Fitting a helical minibinder to a UPF0102 protein

A surface that mixes oily side chains with arginines poses a chemical problem: a binder has to cover the hydrocarbon closely without stranding charged groups away from water. This site, on the UPF0102 protein GXP06_00225 from Alphaproteobacteria, has a leucine-rich helix, a neighbouring strand and a loop tryptophan, with arginines among them. Nothing here is measured in a lab; structures and outcomes alike are computed.

The target sequence: MSRANLGAKRRAEAAGRRGELLAGLILSLKGFTIIARRFKAPGGEIDLVAKRGRLLIFVEVKARASLNDALEAVGYANQRRVSDAASMFLAHHPRLAHCDMRYDIIAVSGWRWRHITSAWLDDD

The starting binder, 66 residues long: MPPFEMLELLEELLEVTGNEKALKFFEEQSKKAFAFLEKNPDDDEAVPKEFKKRVLAVLDILIKDE

In silico complex, binder last:
Amino acid sequence: MSRANLGAKRRAEAAGRRGELLAGLILSLKGFTIIARRFKAPGGEIDLVAKRGRLLIFVEVKARASLNDALEAVGYANQRRVSDAASMFLAHHPRLAHCDMRYDIIAVSGWRWRHITSAWLDDD
Amino acid sequence: MPPFEMLELLEELLEVTGNEKALKFFEEQSKKAFAFLEKNPDDDEAVPKEFKKRVLAVLDILIKDE
Repeated sequence: MSRANLGAKRRAEAAGRRGELLAGLILSLKGFTIIARRFKAPGGEIDLVAKRGRLLIFVEVKARASLNDALEAVGYANQRRVSDAASMFLAHHPRLAHCDMRYDIIAVSGWRWRHITSAWLDDD
Repeated sequence: MPPFEMLELLEELLEVTGNEKALKFFEEQSKKAFAFLEKNPDDDEAVPKEFKKRVLAVLDILIKDE
């Protein structure tokens, strides 16, 4: 029986939720309105969708035990899966199609964060 | 700018964290933010600034206690 594994799993889930809440708060403090949290589509998901004026951002949150680990995880982000989910999100929200779009990553560890704007670009 | 959303996100963050000192301080700061709104209901510049100020003060307590 892995009661130690159960405790570690619960702590990881709590840390992940804290990281996403902190990321949402950071965006809100920067003037963004949170449009969606944990949007899921076939083939992908987006941790946060937020809007500020005409700017619509699709945000991936990387929460890890250290900021270095979170920043390393940035290099492994699956751009195609996030872009596919963003396309599905826009299909459900055609009023947002006029927005300028950006893909961001927020790396989080405890109460430390790094907001990386324009983490990747859509291909023409 | 959604000042209420900032407070809701902060409250959820405090609940996940379990920091009772920060939660009590949040309740005080939230009351002050809503009192300011009540006295300045149409001030689209000052109200978001007041709410942001209070949110940052609570967040600072969280960071220092952790």

The binder's first helix lies along the target helix, with its L9 against target G24 and L25, and its L13 among target R18, L21, L22 and W111. Its third helix covers target L29 and W111. Each round mutates the best design so far, which I call the parent.

Round 1 is L13→V/V16→I/I63→M, and the prediction is a large regression from the parent. The variant cannot be placed reliably on the target. In the parent, binder L13 bridges the target helix and W111, V16 lies against target R17, R18 and L21, and I63 meets W111. Valine may be too short at 13, and its branching suits a helix poorly, but the mutations cannot be separated.

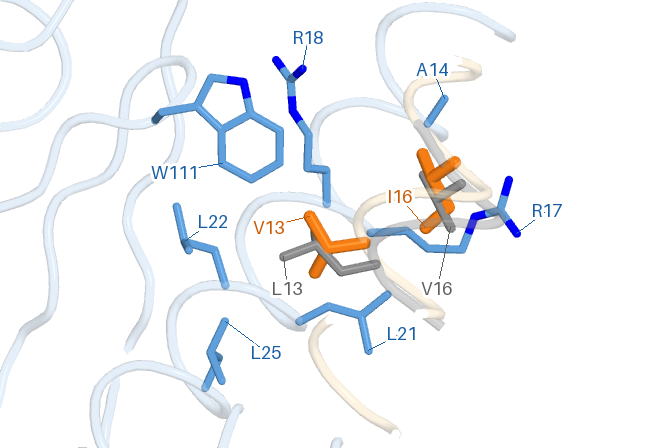
Binder L13→V and V16→I near target R17, R18, L21, L22 and W111, with old side chains gray, new ones orange and target residues blue. Dashes in these pictures mark polar contacts in a single prediction; only those that persist from model to model count as bonds in the text.

Predicted binding by the L56→W/L62→Y variant trails the parent's by a long way. Binder W56 keeps the contact with target L29 and adds W113, which binder I63 now also reaches, while Y62 stays on target W111. The contacts do not explain the loss, though the larger rings may strain the third helix's fit.

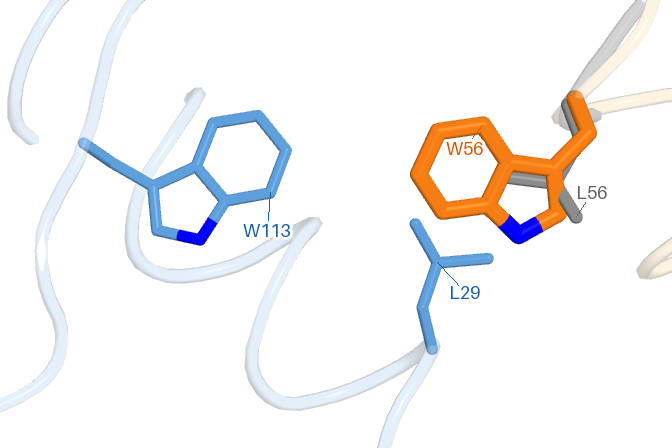
Binder L56→W with target L29 and W113.

With L10→W/L13→Y/L62→W, interaction with the target is expected to be strongly disfavoured. No dependable arrangement emerges. These binder leucines had covered target L25, the patch around L21 and L22, and W111, so I suspect that large aromatics in their place keep the helices from seating.

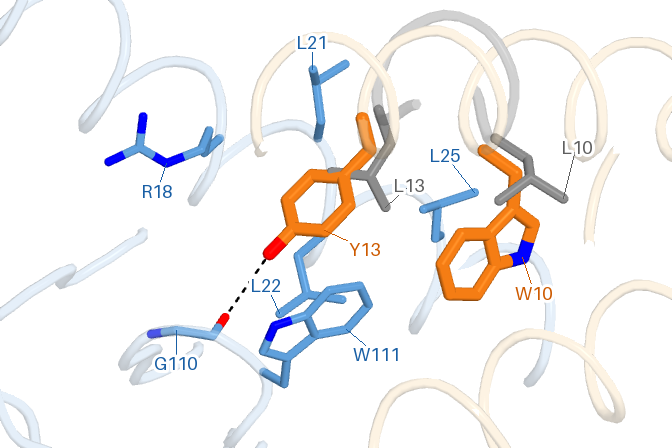
Binder L13→Y and L10→W near target L21, L22, L25 and W111.

Round 4, L13→F/L59→V/E66→K, is a steep predicted step down, and the binder's position is again unresolved. Binder L59 only grazed the target's leucines and W111, and E66 rested on W111. Phenylalanine keeps position 13 hydrophobic but changes its shape, while lysine brings positive charge toward an arginine-bearing surface; either could hurt.

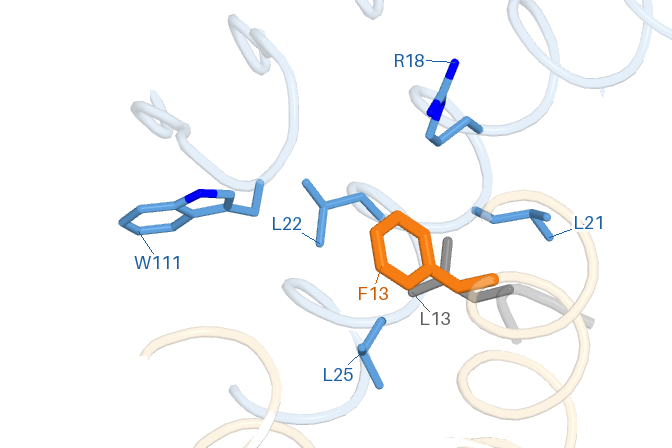
Binder L13→F with target R18, L21, L22, L25 and W111.

Modelled binding by L10→F/I63→V resembles the parent's. Binder F10 keeps target L25 and reaches W111, the shorter V63 just brushes target W111 and R112, and binder E66 gains a hydrogen bond to the W111 backbone. Gains and losses around the tryptophan may cancel. The starting design remains the parent.

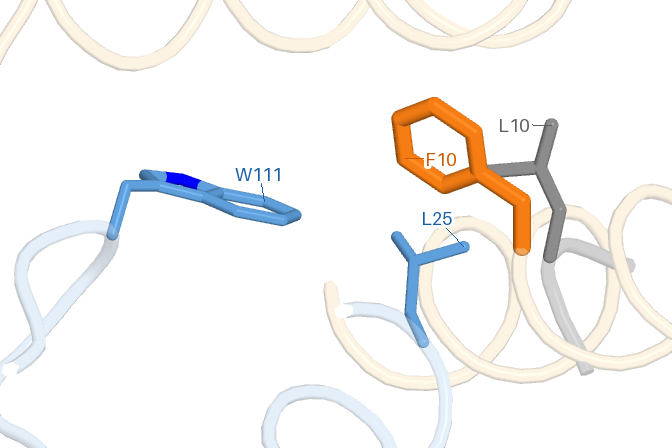
Binder L10→F with target L25 and W111.

Under M1→S/L9→F, the interaction is predicted to be favoured, and this variant becomes the parent. Binder position 1 makes no lasting target contact in either form. Where binder L9 met only target G24 and L25, F9 also reaches L21, I34 and R37. Glycine has no side chain, so G24 plausibly leaves a hollow in which a flat ring can span helix and strand. F9 is the likelier cause, although it is not tested alone.

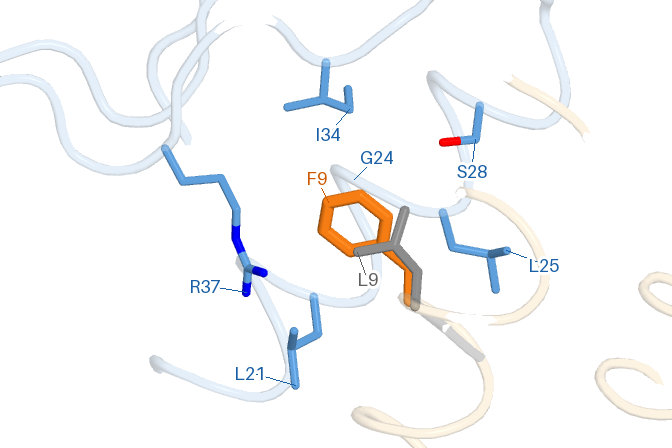
Binder L9→F with target L21, G24, L25, I34 and R37.

Round 7 brings E5→D/L13→M/K52→V and a large predicted regression, with no trustworthy placement of the binder. In the parent, binder E5 and K52 hydrogen-bond to the backbone at target I34 and L29 respectively. Aspartate may fall short of the first, valine's side chain cannot make the second, and flexible methionine may fill L13's place less well.

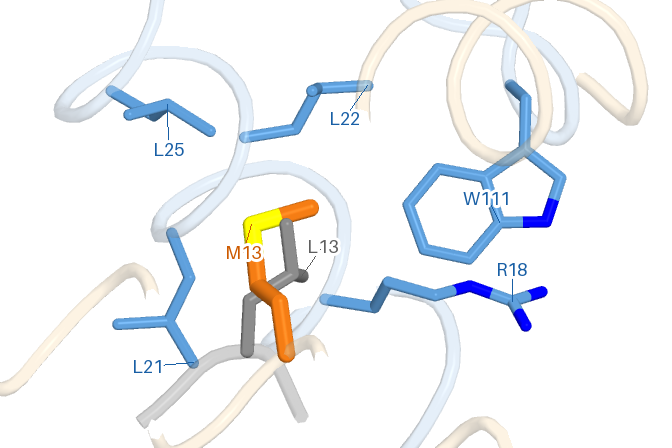
Binder L13→M, laid onto the earlier design's pose, with target R18, L21, L22, L25 and W111.

Binding by M6→D/F9→L/V55→F is predicted to fall far behind the parent's, and this complex too is left undefined. Binder M6 had covered target S28 and L29, and V55 also met L29. Leucine at 9 gave a well-defined complex in the starting design, so I look more to the charge or the bulk introduced beside target L29.

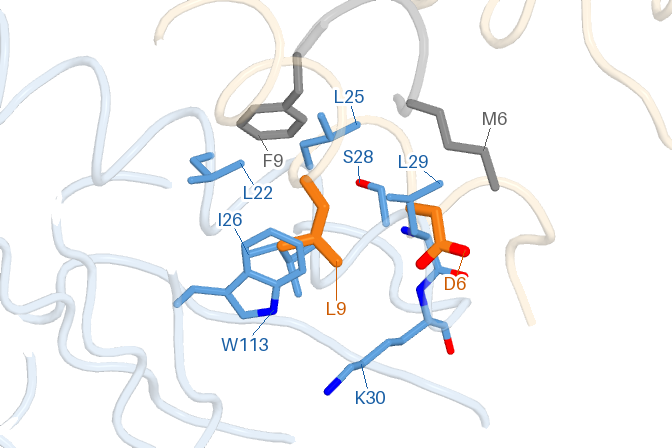
Binder F9→L and M6→D, laid onto the earlier design's pose, near target L25, S28 and L29.

With E5→H/V55→L, the modelled interaction is heavily disfavoured. Binder H5 still lies against target T33 and I34 but lacks the hydrogen bond to the I34 backbone, and L55, though larger than valine, loses target L29. The bulkier residues may simply sit badly in these places, and I cannot say which costs more.

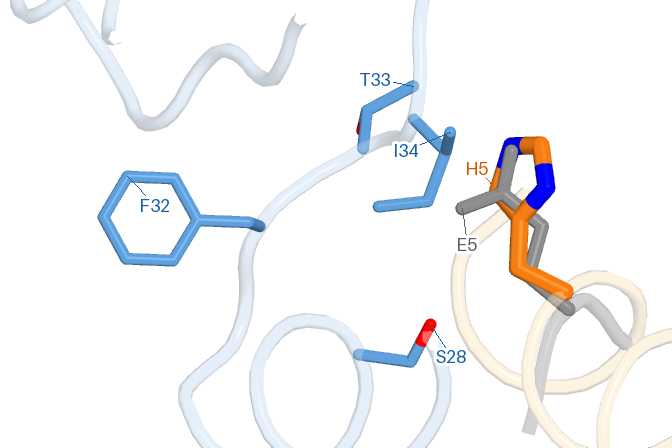
Binder E5→H with target S28, F32, T33 and I34.

Round 10, E27→N/D44→P/P48→F, is a predicted improvement, and all three mutations are carried forward. None of these binder positions had a steady target contact, and only F48 gains one, against target G31. A ring can lie close to the bare backbone of a glycine. Moving proline toward the start of the third helix may also steady the binder, so the credit stays with the set.

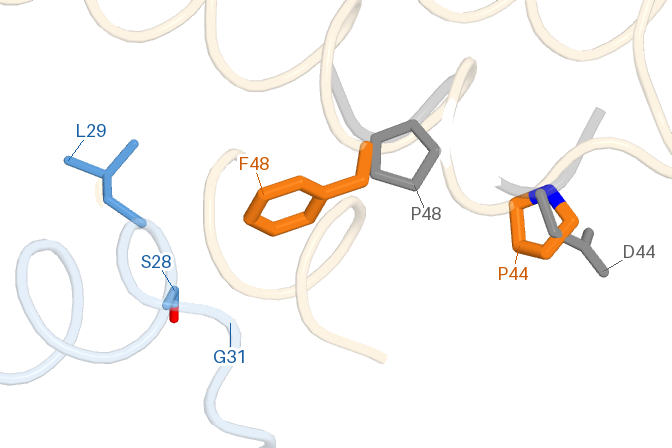
Binder P48→F and D44→P, with target S28, L29 and G31.

Predicted binding by F9→Y/E12→A/L13→K is far weaker than the parent's, and the binder adopts a different pose. Its Y9 and K13 hold no steady target contact, while A12, having lost target L21 and the salt bridge to R37, only skims target R112. Burying a hydroxyl and a charge among the target's leucines would be costly, which could explain the move.

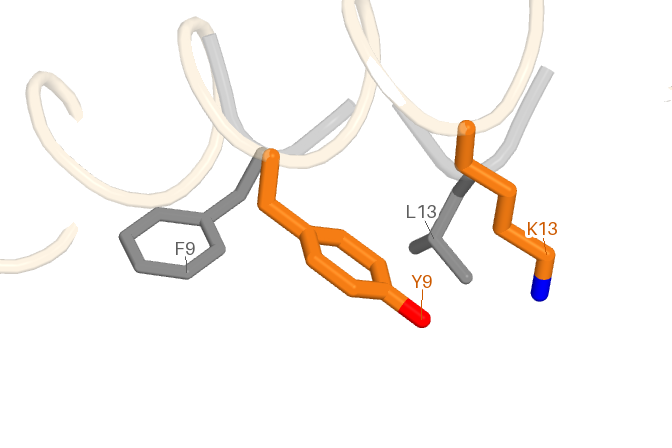
Binder F9→Y and L13→K, with the old binder laid onto the new pose and no target residue close enough to draw.

Under E12→A/E66→S, the interaction is expected to be essentially unaffected, so the parent stays. Binder A12 keeps target L21, and S66 still touches and hydrogen-bonds to target W111, but the salt bridges to target R37 and R18 are gone. Such ion pairs compete with water and seem dispensable here. This also suggests that alanine at 12 was not what drove the previous round.

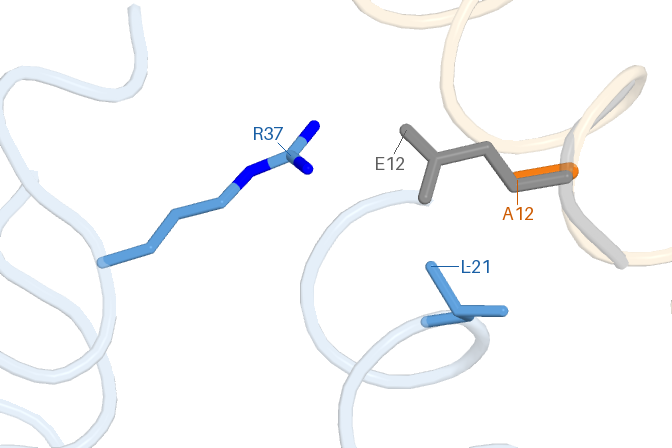
Binder E12→A with target L21 and R37.

Round 13 is E5→R/E12→F, a large predicted regression. Binder R5 leaves the target strand and merely grazes S28, and F12 keeps target L21 without the bridge to R37. Binder E66 gains contacts with target G110, W111 and R112, which evidently do not compensate. Since that bridge seems dispensable, I suspect the long cation at 5 or the ring at 12.

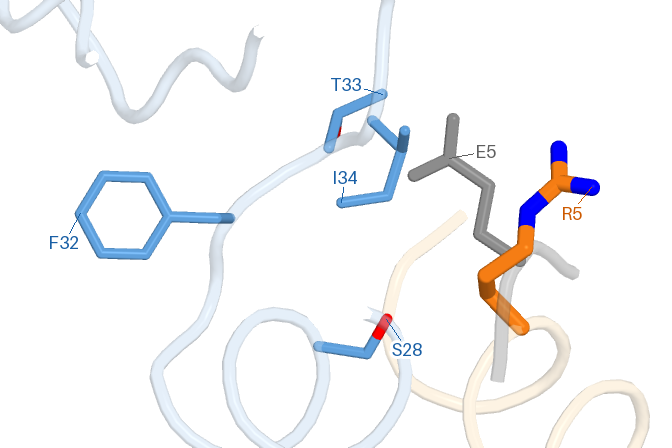
Binder E5→R with target S28, F32, T33 and I34.

Binding by V16→L/E45→K/K52→R is modelled as about level with the parent's, and the variant is set aside. Binder L16 trades target L21 for R17 and R18, R52 meets target L29 as lysine did, and position 45 stays clear of the target. The conservative swaps probably exchange one modest contact for another.

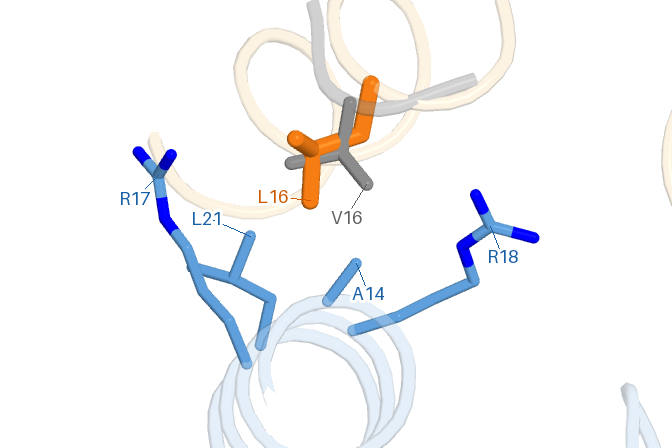
Binder V16→L with target R17, R18 and L21.

With E5→S/E12→M, the predicted interaction is again little changed, and the parent stands. Binder S5 gives up the hydrogen bond to target I34 and only brushes the strand, while M12 lies against target L21 and R37 in place of the salt bridge. Unless methionine is compensating, that hydrogen bond is not essential, and the setbacks with histidine and arginine may owe more to bulk or to their companion mutations.

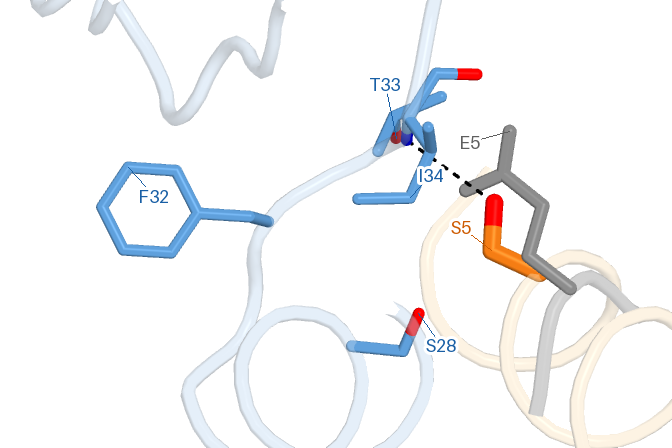
Binder E5→S with target S28, F32, T33 and I34.

Round 16, P2→L/F9→M/I63→T, is a plain predicted regression. Binder M9 retreats to target G24 and L25, and binder E5 loses the strand altogether. Binder L2 swaps target F32 for S28 while keeping G31, and T63 scarcely reaches target W111. Gains by binder K52, V55 and E66 do not make up for this. The pattern fits the idea that the F9 ring ties the first helix to the strand, without isolating it.

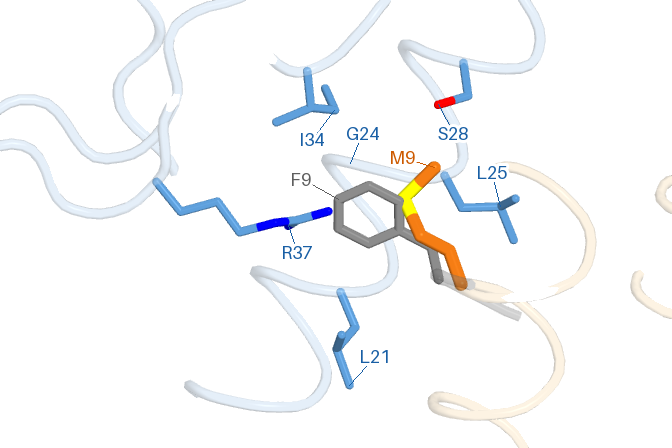
Binder F9→M with target L21, G24, L25, I34 and R37.

Predicted binding by P2→A/I63→V roughly matches the parent's, and neither mutation is kept. Binder A2 retains target G31 but loses F32, and V63 still meets target W111. Both positions appear to tolerate a slightly smaller nonpolar side chain.

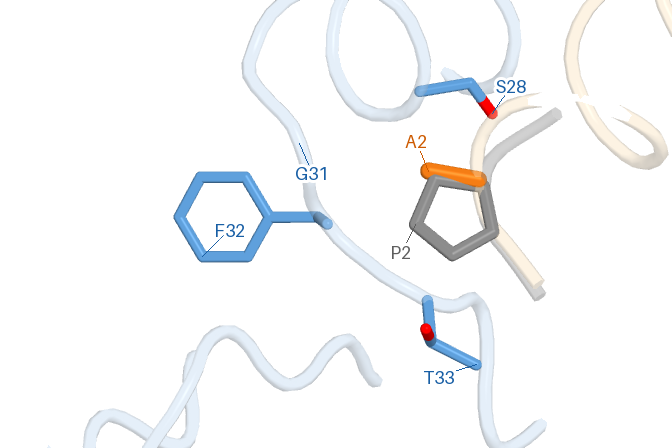
Binder P2→A with target S28, G31, F32 and T33.

Under E5→N/D65→T, the interaction is predicted to be favoured, and both mutations are kept. Binder N5 preserves the contact and backbone hydrogen bond with target I34, though it loses T33. Binder position 65 has no steady target contact either way, and binder L59 loses target W111. The contacts do not explain the gain; a neutral amide may make the same bond at a lower cost in shed water, but T65 could contribute too.

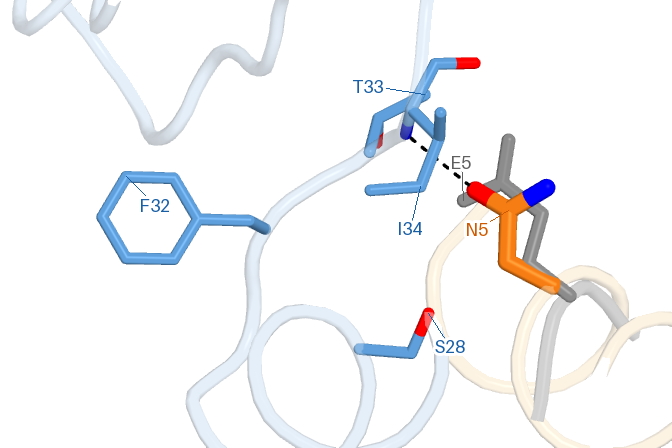
Binder E5→N with target S28, F32, T33 and I34.

That variant is the best overall, carrying M1→S/E5→N/L9→F/E27→N/D44→P/P48→F/D65→T. Its predicted binding is far better than the starting design's, and its interface is modelled with confidence.

The final sequence: SPPFNMLEFLEELLEVTGNEKALKFFNEQSKKAFAFLEKNPDDPEAVFKEFKKRVLAVLDILIKTE

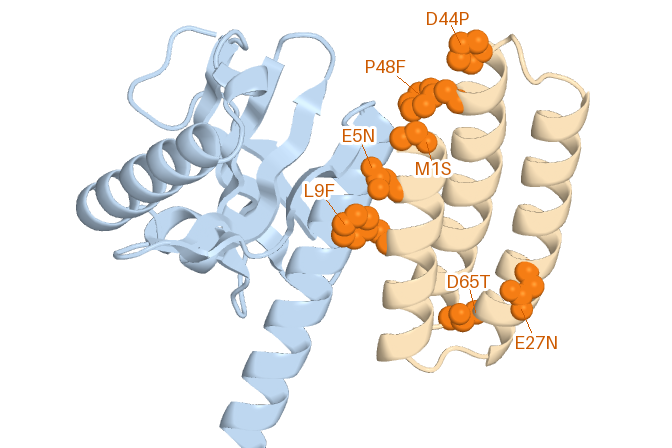
The whole final complex, target pale blue and binder pale orange, with side chains that differ from the start as orange spheres.

For this target, the predictions favour a close-fitting hydrophobic face with phenylalanines over the glycines: binder F9 on target G24, reaching from L21 and L25 to I34 and R37, and binder F48 on target G31. They favour leucine at binder 13, between the target helix and W111; every variant replacing it fares far worse, though always with other mutations. Binder M6, V55 and L56 supply moderately sized nonpolar cover for target L29, as L10 and L59 do for L25, and L62 and I63 for W111. At binder 5, a compact neutral side chain that can hydrogen-bond to the target I34 backbone looks best, while the salt bridges from binder 12 and 66 appear optional. What the predictions argue against, as far as grouped mutations can show, is charge at binder 6 or 13, bulky residues at 5, and larger side chains at 55, 56 and 62.